# Side-chain swaps in a nanobody against ThiS

A helical tyrosine marks one end of the site on ThiS, a thiamine biosynthesis protein from Eubacteriaceae. Beside it lie a helix carrying both acidic and hydrophobic side chains and a strand rich in phenylalanine. All structures and binding effects described here are computed, not measured.

Target: MIVFNNKAFDFVENTTIAQFIELMKDQLIIENTALLITVNNQLISPSAIYTKIIYDGDIIKTRYLPMGG

Starting nanobody: EVQLAESGGGLVEPGGSLRLSCAASGRTDSINILGWGRQAPGKQRELVATISSSGRTVYVDSVKGRFTISRDNAKNTVYLQMNSLKPEDTAVYYCNALTLDDYGRSRNSWGQGTQVTVSS

A model of the two together, with the target as the first chain:
């Protein structure tokens, strides 16, 4: 089990952060927009989401990036 | 369960093109995200592109503008058109399906891979 934005989800083996984020967008759980992503309170660089794997017990949070001036 | 069969890999010169295909079979009615990953020798597998059930696409920065993912839902097939290939694109390419069933259970399936080699 993993925690995404304070909600529990099933853990899925061999899944990159990018795949999980796209699943959450496809399920309309988050908006399709630019995001800051943390895993276990550590900020994940935008390029790293394509290689870093989600592990069982991970706590993942996203924040929408503001477009204000 | 979903089975994935890749084809279309090969040897190509820099600047060349290849089109990869992946046929999905089995319980395909629950596939949410289709995609491609790749793994070069000595490197971690990298997600290259995804396409959602609604047709939304995402690409890793290194392939944007050169690679195009598409799907044919009638054939349960996903494609990766690879143009302007570079030696850095050399890798085994894996088809991927991420599924979520009506009970909230998720599965991530990867194919066996097809080799793409870009060399002069």
């Amino acid at each position: 089990m993993i925690v995404f934005n304070n909600k529990a989800f099933d853990f899925v083996e061999n899944t990159t952060i990018a795949q999980f984020i796209e699943l959450m967008k496809d399920q309309l759980i988050i908006e399709n927009t630019a995001l800051l992503i943390t895993v276990n309170n550590q900020l994940i660089s935008p390029s790293a989401i394509y290689t870093k794997i989600i592990y069982d017990g991970d706590i993942i949070k996203t924040r929408y990036l503001p477009m204000g001036g | 369960e979903v089975q994935l069969a890749e084809s279309g890999g090969g040897l190509v010169e820099p600047g060349g093109s290849l089109r990869l295909s992946c046929a999905a079979s089995g319980r395909t009615d629950s596939i949410n995200i289709l995609g491609w990953g790749r793994q070069a020798p000595g490197k971690q597998r990298e997600l290259v592109a995804t396409i959602s059930s609604s047709g939304r696409t995402v690409y890793v920065d290194s392939v944007k503008g050169r690679f195009t993912i598409s799907r044919d839902n009638a054939k349960n097939t996903v494609y990766l058109q690879m143009n302007s290939l570079k030696p850095e694109d050399t890798a085994v390419y894996y088809c991927n399906a991420l599924t979520l069933d009506d009970y909230g259970r998720s599965r991530n399936s990867w194919g066996q891979g097809t080799q793409v080699t870009v060399s002069s």

Numbering runs sequentially along each chain and follows no antibody scheme. Initially, binder Leu47, Val58 and Val60 surround target Tyr50, while the CDRs meet the target helix between Gln19 and Gln27. Each round alters the best design so far, called the baseline.

## Round 1: Tyr59→Asn and Asn108→Pro

Tyr59→Asn with Asn108→Pro is expected to hurt badly. In the baseline, the backbone of CDR2 Tyr59 hydrogen-bonds to target Tyr50, and CDR3 Asn108 bonds to target Asn14, Thr15 and Gln19. The variant cannot be placed reliably. Proline has no hydrogen-bond donor and may disrupt that network, though either swap could be responsible.

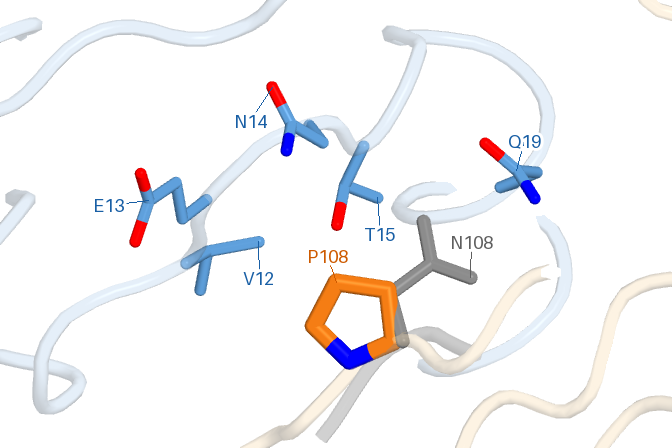
Asn108→Pro, with the old side chain in gray, the new one in orange, and target residues including Asn14, Thr15 and Gln19 in blue. In every panel, a dashed line is a polar contact in that particular model; the text goes by what most predictions agree on, which may be fewer bonds.

## Round 2: Ser53→Phe and Val58→Phe

With Ser53→Phe and Val58→Phe, the nanobody is far less likely to bind, by the model. In CDR2, Ser53 hydrogen-bonds to target Asp26, and Val58 rests against target Glu22 and Tyr50. No dependable complex emerges, so crowding by the new rings is only a plausible explanation. The baseline stands.

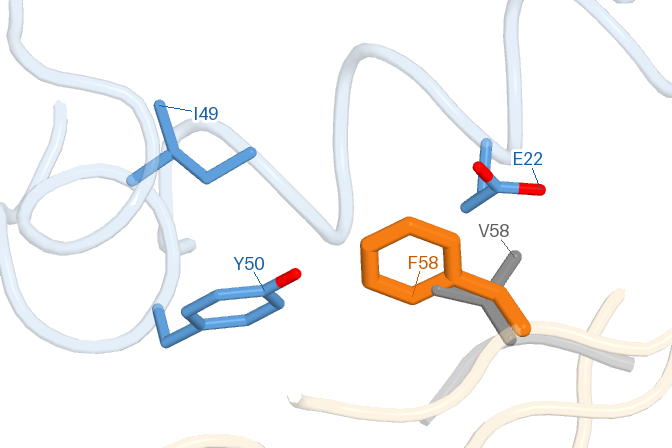
Val58→Phe beside target Glu22, Ile49 and Tyr50.

## Round 3: Ile33→Leu and Ser106→Ile

The pair Ile33→Leu and Ser106→Ile outperforms the baseline in silico, and both swaps are kept. CDR3 Ser106 only grazes the target, whereas isoleucine nestles against target Phe9, Val12, Phe20 and Leu23. Binder Gly104 also gains a backbone bond with target Asp10. In CDR1, Leu33 retains target Glu22 and Leu23 but leaves Asp26. Burial of the hydrophobic patch probably explains the gain, although the swaps are not separated.

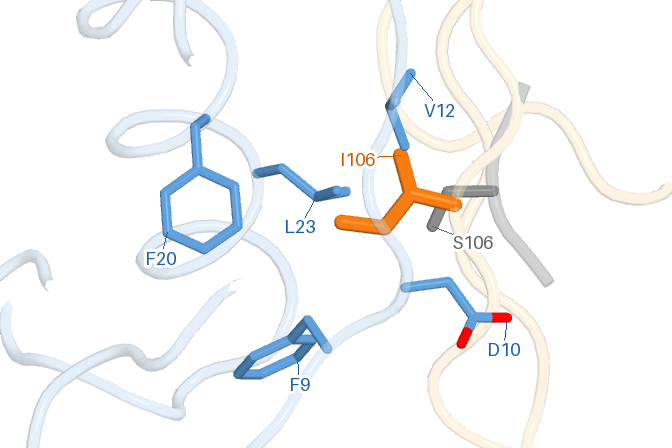
Ser106→Ile among target Phe9, Val12, Phe20 and Leu23.

## Round 4: Ser53→Asn and Ile106→Asn

Ser53→Asn and Ile106→Asn are expected to reduce affinity and are dropped. Binder position 53 skims target Asp26 either way. Asn106 touches target Phe11 and forms a backbone bond with Val12, but gives up isoleucine's packing on the hydrophobic patch. A polar amide appears to be a poor substitute there.

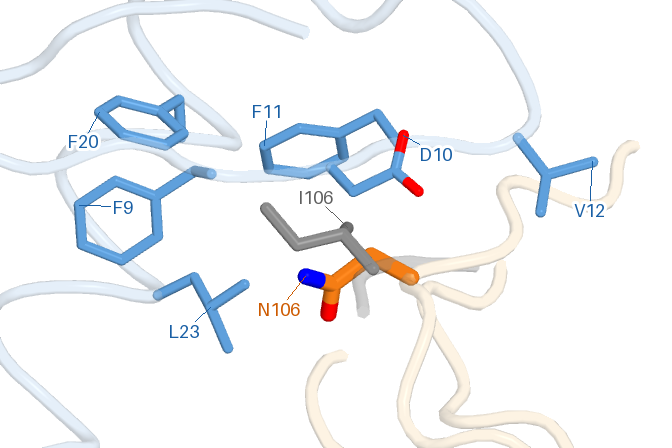
Ile106→Asn with target Phe9, Phe11, Val12, Phe20 and Leu23.

## Round 5: Leu33→Tyr and Val58→Arg

The modelled interface deteriorates sharply under Leu33→Tyr and Val58→Arg. Both original side chains lie against target Glu22, with Leu33 also on Leu23 and Val58 on Tyr50. Arginine could in principle pair with the glutamate, but the variant finds no trustworthy placement. Either replacement may be too bulky, and neither is kept.

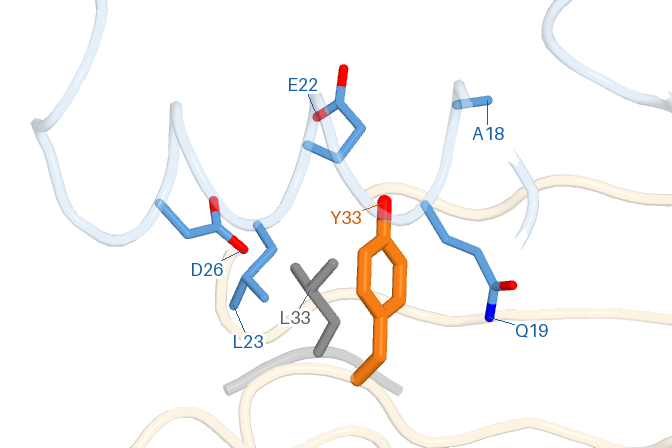
Leu33→Tyr near target Gln19, Glu22, Leu23 and Asp26.

## Round 6: Arg107→Tyr and Asn108→Ser

Arg107→Tyr with Asn108→Ser leaves predicted binding about level, so the baseline stays. Binder Arg107 only brushes target Val12, and tyrosine makes no lasting contact. Ser108 preserves the bond to the backbone of target Asn14 while losing Val12 and Thr15, which suggests those contacts are dispensable in this setting.

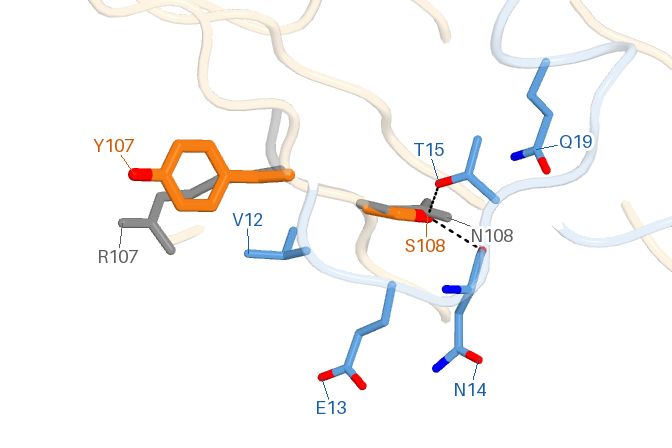
Asn108→Ser and Arg107→Tyr alongside target Val12 to Thr15 and Gln19.

## Round 7: Arg56→Met and Arg105→His

The design with Arg56→Met and Arg105→His underperforms in silico and is set aside. CDR2 Arg56 forms a salt bridge with target Glu22, bonds to its backbone and leans on Lys25. Methionine trades all this for contact with the target's Asn32. CDR3 His105 stays on target Asp10 and adds a hydrogen bond, so the missing charge pair is the likelier cause.

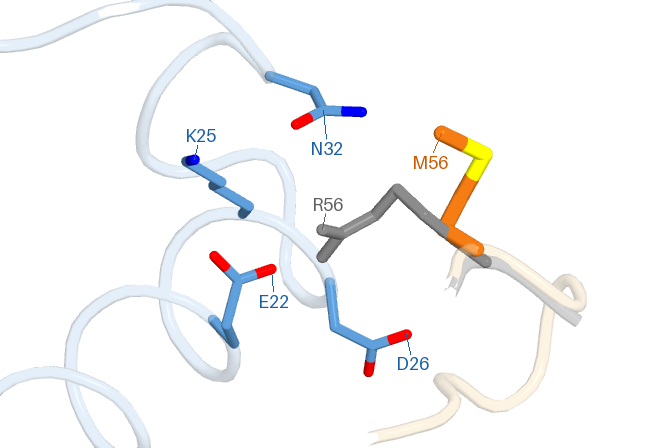
Arg56→Met with target Glu22, Lys25, Asp26 and Asn32.

## Round 8: Asp29→Ser and Asn32→Arg

Asp29→Ser and Asn32→Arg, both in CDR1, are expected to help and enter the baseline. The contacts do not show why: position 29 has no steady partner, and position 32 touches target Leu23 before and after. Both swaps make the loop more positive, which may suit a target helix bearing Glu22 and Asp26.

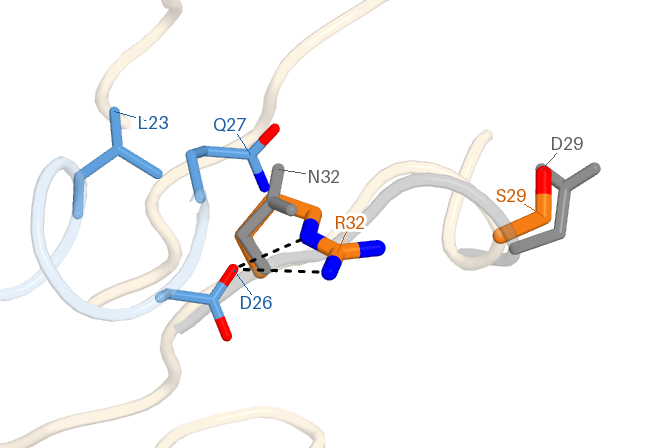
Asn32→Arg and Asp29→Ser, shown with target Leu23, Asp26 and Gln27.

## Round 9: Ser52→Lys and Val58→Gly

By the model, Ser52→Lys with Val58→Gly makes binding much less likely, and the pair is discarded. CDR2 Ser52 scarcely reaches target Asp26, while Val58 sits against target Glu22 and Tyr50. The variant's placement is too uncertain to interpret. Glycine would remove the valine's packing, and lysine may not fit where serine does.

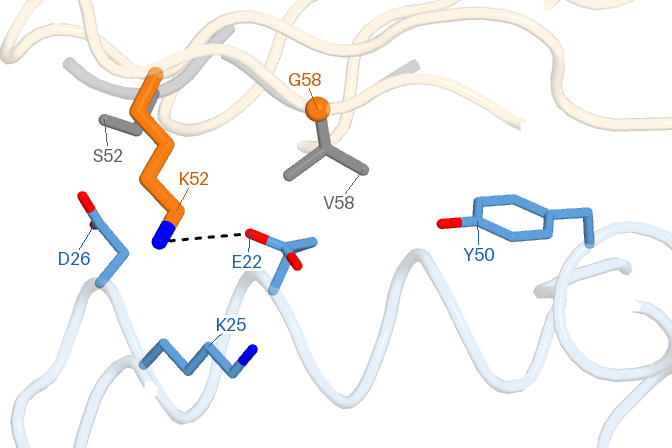
Ser52→Lys and Val58→Gly with target Glu22, Lys25, Asp26 and Tyr50.

## Round 10: Arg32→Asn and Tyr103→Gly

Lower affinity is expected from Arg32→Asn and Tyr103→Gly, so neither is retained. Binder Asn32 keeps target Leu23 and even adds a hydrogen bond to Asp26, while CDR3 position 103 has no stable contact in either form. Contacts therefore leave the decline unexplained. Lost positive charge would agree with round 8, but glycine may also loosen CDR3.

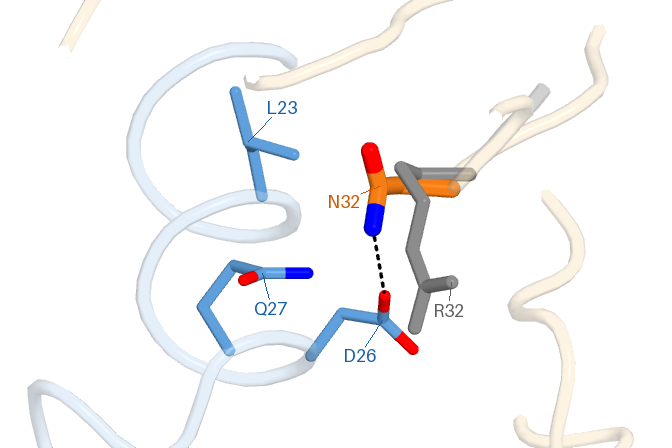
Arg32→Asn near target Leu23, Asp26 and Gln27.

## Round 11: Ser54→Gly and Asn108→Thr

The modelled interface improves with Ser54→Gly and Asn108→Thr, and both are carried forward. CDR2 position 54 has no steady contact before or after. Thr108 keeps a bond to target Thr15, rests on Asn14 instead of bonding to it, and pairs its backbone with Glu13. Target Glu13 also gains a backbone bond with binder Ile106 and a salt bridge with Arg107. Threonine favors extended backbones and may align CDR3 along the target strand.

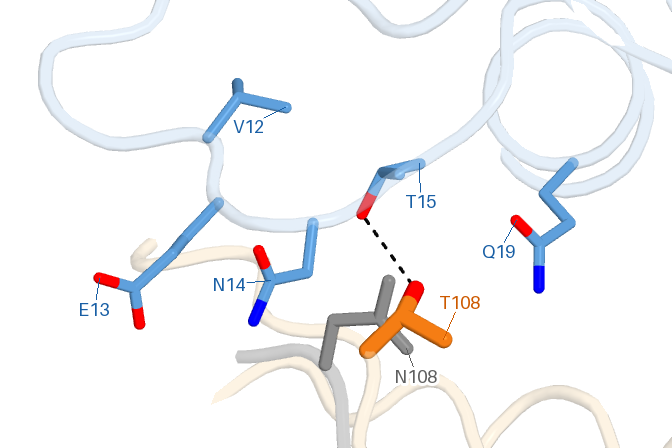
Asn108→Thr beside target Glu13, Asn14, Thr15 and Gln19.

## Round 12: Val58→Phe and Thr108→Asn

Val58→Phe with Thr108→Asn underperforms heavily in silico and is rejected. Phe58 adds target Ala18 to valine's contacts, and Asn108 bonds to target Asn14 and Gln19 but loses the backbone pairing with Glu13. In the framework, Glu46 leaves target Thr51 and Trp110 loses its bond to target Asn14. Because earlier baselines tolerate Asn108, so large a drop suggests that the ring also disturbs the fit.

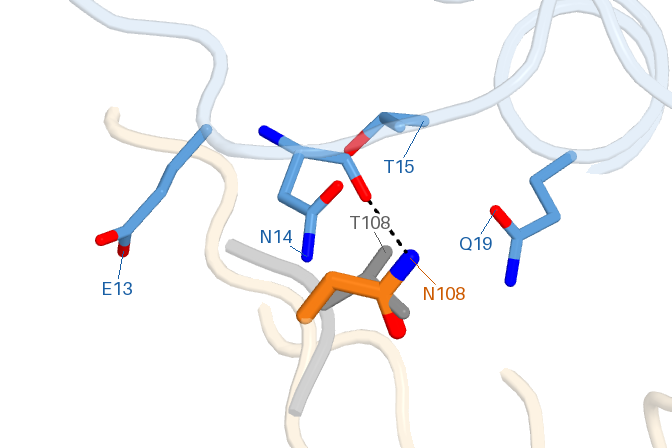
Thr108→Asn with target Glu13, Asn14, Thr15 and Gln19.

## Round 13: Tyr59→Leu and Ile106→Tyr

Tyr59→Leu and Ile106→Tyr are expected to hurt, leaving the baseline unchanged. Leu59 loses the backbone bond to target Tyr50. Tyr106 retains target Phe9 and Leu23 and bonds to Gln27, but forfeits Val12, Phe20 and the backbone pairing with Phe11 and Glu13. The ring may be too long to settle in the patch while the strands stay paired.

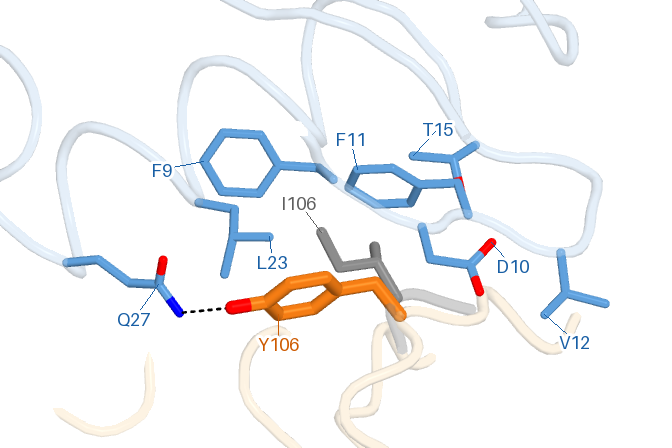
Ile106→Tyr among target Phe9, Phe11, Val12, Leu23 and Gln27.

## Round 14: Arg32→Leu and Val58→Tyr

Arg32→Leu with Val58→Tyr is expected to reduce affinity greatly and is not adopted. Baseline Arg32 touches target Leu23, and Val58 touches target Glu22 and Tyr50, but no reliable arrangement is found for their replacements. The result fits a dislike of rings at position 58, although the lost CDR1 charge could contribute.

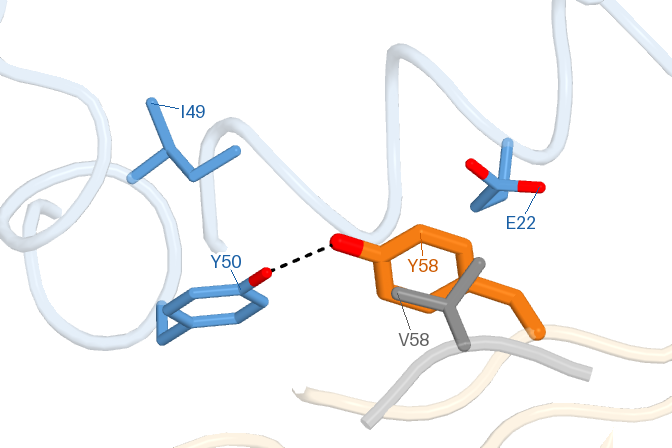
Val58→Tyr beside target Glu22, Ile49 and Tyr50.

## Round 15: Arg56→Pro and Ile106→Leu

After Arg56→Pro and Ile106→Leu, the model rates binding as far less likely, and the baseline holds. No credible complex is available to inspect. Proline cannot reproduce the salt bridge from Arg56 to target Glu22 and may distort CDR2. Leucine preserves the hydrophobic character that Ile106 brings to the target's Phe9 and Phe20, but the effect of its different branching is unknown.

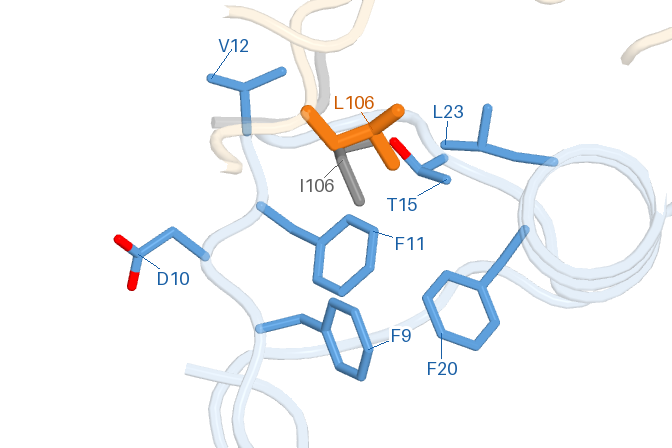
Ile106→Leu with target Phe9, Val12, Phe20 and Leu23.

## Round 16: Ser52→Ile and Leu98→Gln

Ser52→Ile and Leu98→Gln make the modelled interface deteriorate severely, and both are dropped. Ile52 makes fuller contact with target Asp26 than serine does. CDR3 Gln98 keeps leucine's partners, target Gln19 and Leu23, and adds a bond to the Gln19 backbone. However, binder Glu46 loses target Thr51, and Tyr59 loses its bond to target Tyr50. Burying polar groups may be costly here, or the nanobody may shift.

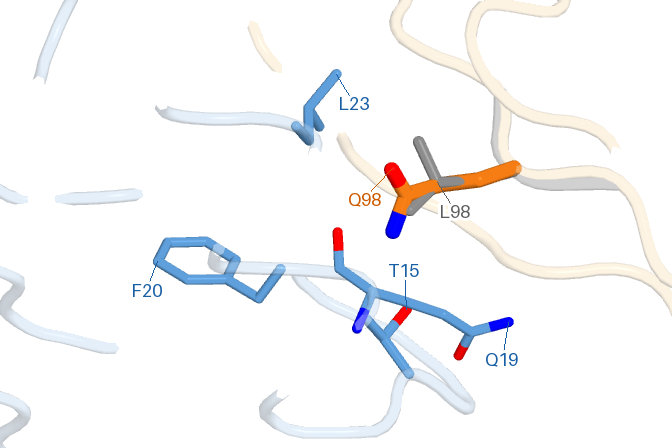
Leu98→Gln near target Thr15, Gln19, Phe20 and Leu23.

## Round 17: Leu33→Ile and Arg107→Gln

Leu33→Ile with Arg107→Gln roughly matches the baseline in silico and does not replace it. Ile33 exchanges target Gln19 for Asp26 while keeping Glu22 and Leu23. Gln107 loses target Phe11 and the Glu13 salt bridge, whereas binder Arg32 and Ser53 gain contacts with target Asp26. Either gains offset losses, or that salt bridge contributes little.

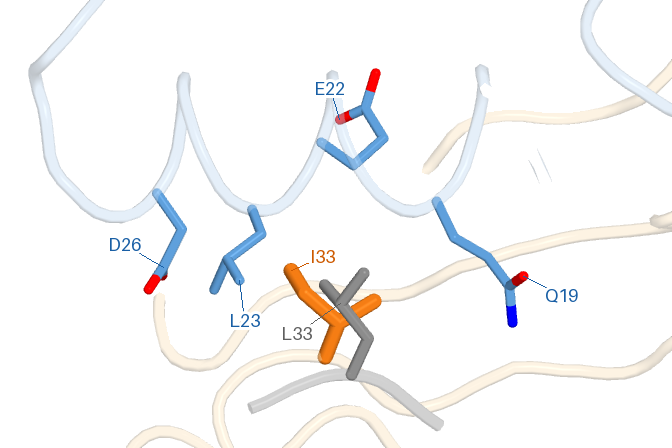
Leu33→Ile with target Gln19, Glu22, Leu23 and Asp26.

## The resulting design

The best design comes from round 11 and far outperforms the starting nanobody in silico. It carries Asp29→Ser, Asn32→Arg, Ile33→Leu, Ser54→Gly, Ser106→Ile and Asn108→Thr, and its interface is predicted with confidence.

Final nanobody: EVQLAESGGGLVEPGGSLRLSCAASGRTSSIRLLGWGRQAPGKQRELVATISSGGRTVYVDSVKGRFTISRDNAKNTVYLQMNSLKPEDTAVYYCNALTLDDYGRIRTSWGQGTQVTVSS

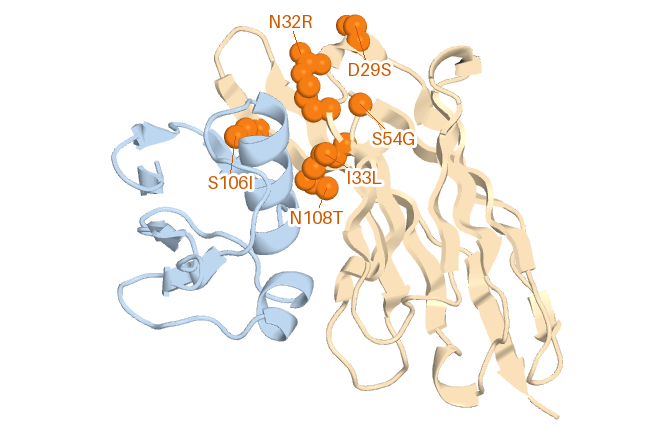
The whole final complex, with the target in pale blue, the binder in pale orange and side chains that differ from the start as orange spheres.

## What ThiS wants from a binder

Because swaps come in pairs, preferences at single positions are inferences. Along the target strand, the predictions favor a branched hydrophobic side chain at binder position 106, where isoleucine covers target Phe9, Val12, Phe20 and Leu23. They also favor threonine at 108, with the CDR3 backbone paired to target Phe11 and Glu13.

On the target helix, they favor aliphatic residues over Leu23, namely leucine or isoleucine at binder position 33 and leucine at 98. Positive charge also seems to suit this acidic surface, with binder Arg56 opposite target Glu22 and, less certainly, Arg32 in CDR1. Around target Tyr50, the favored design retains binder Leu47, Val58, Tyr59 and Val60.

The predictions argue most consistently against replacing binder Val58, since every design with a ring, arginine or glycine there fares far worse. They also disfavor designs with asparagine or tyrosine at 106, proline at 56 or 108, larger residues at 52, or glutamine at 98. An added hydrogen bond is not enough to raise predicted affinity when it comes at the cost of hydrophobic packing or backbone pairing.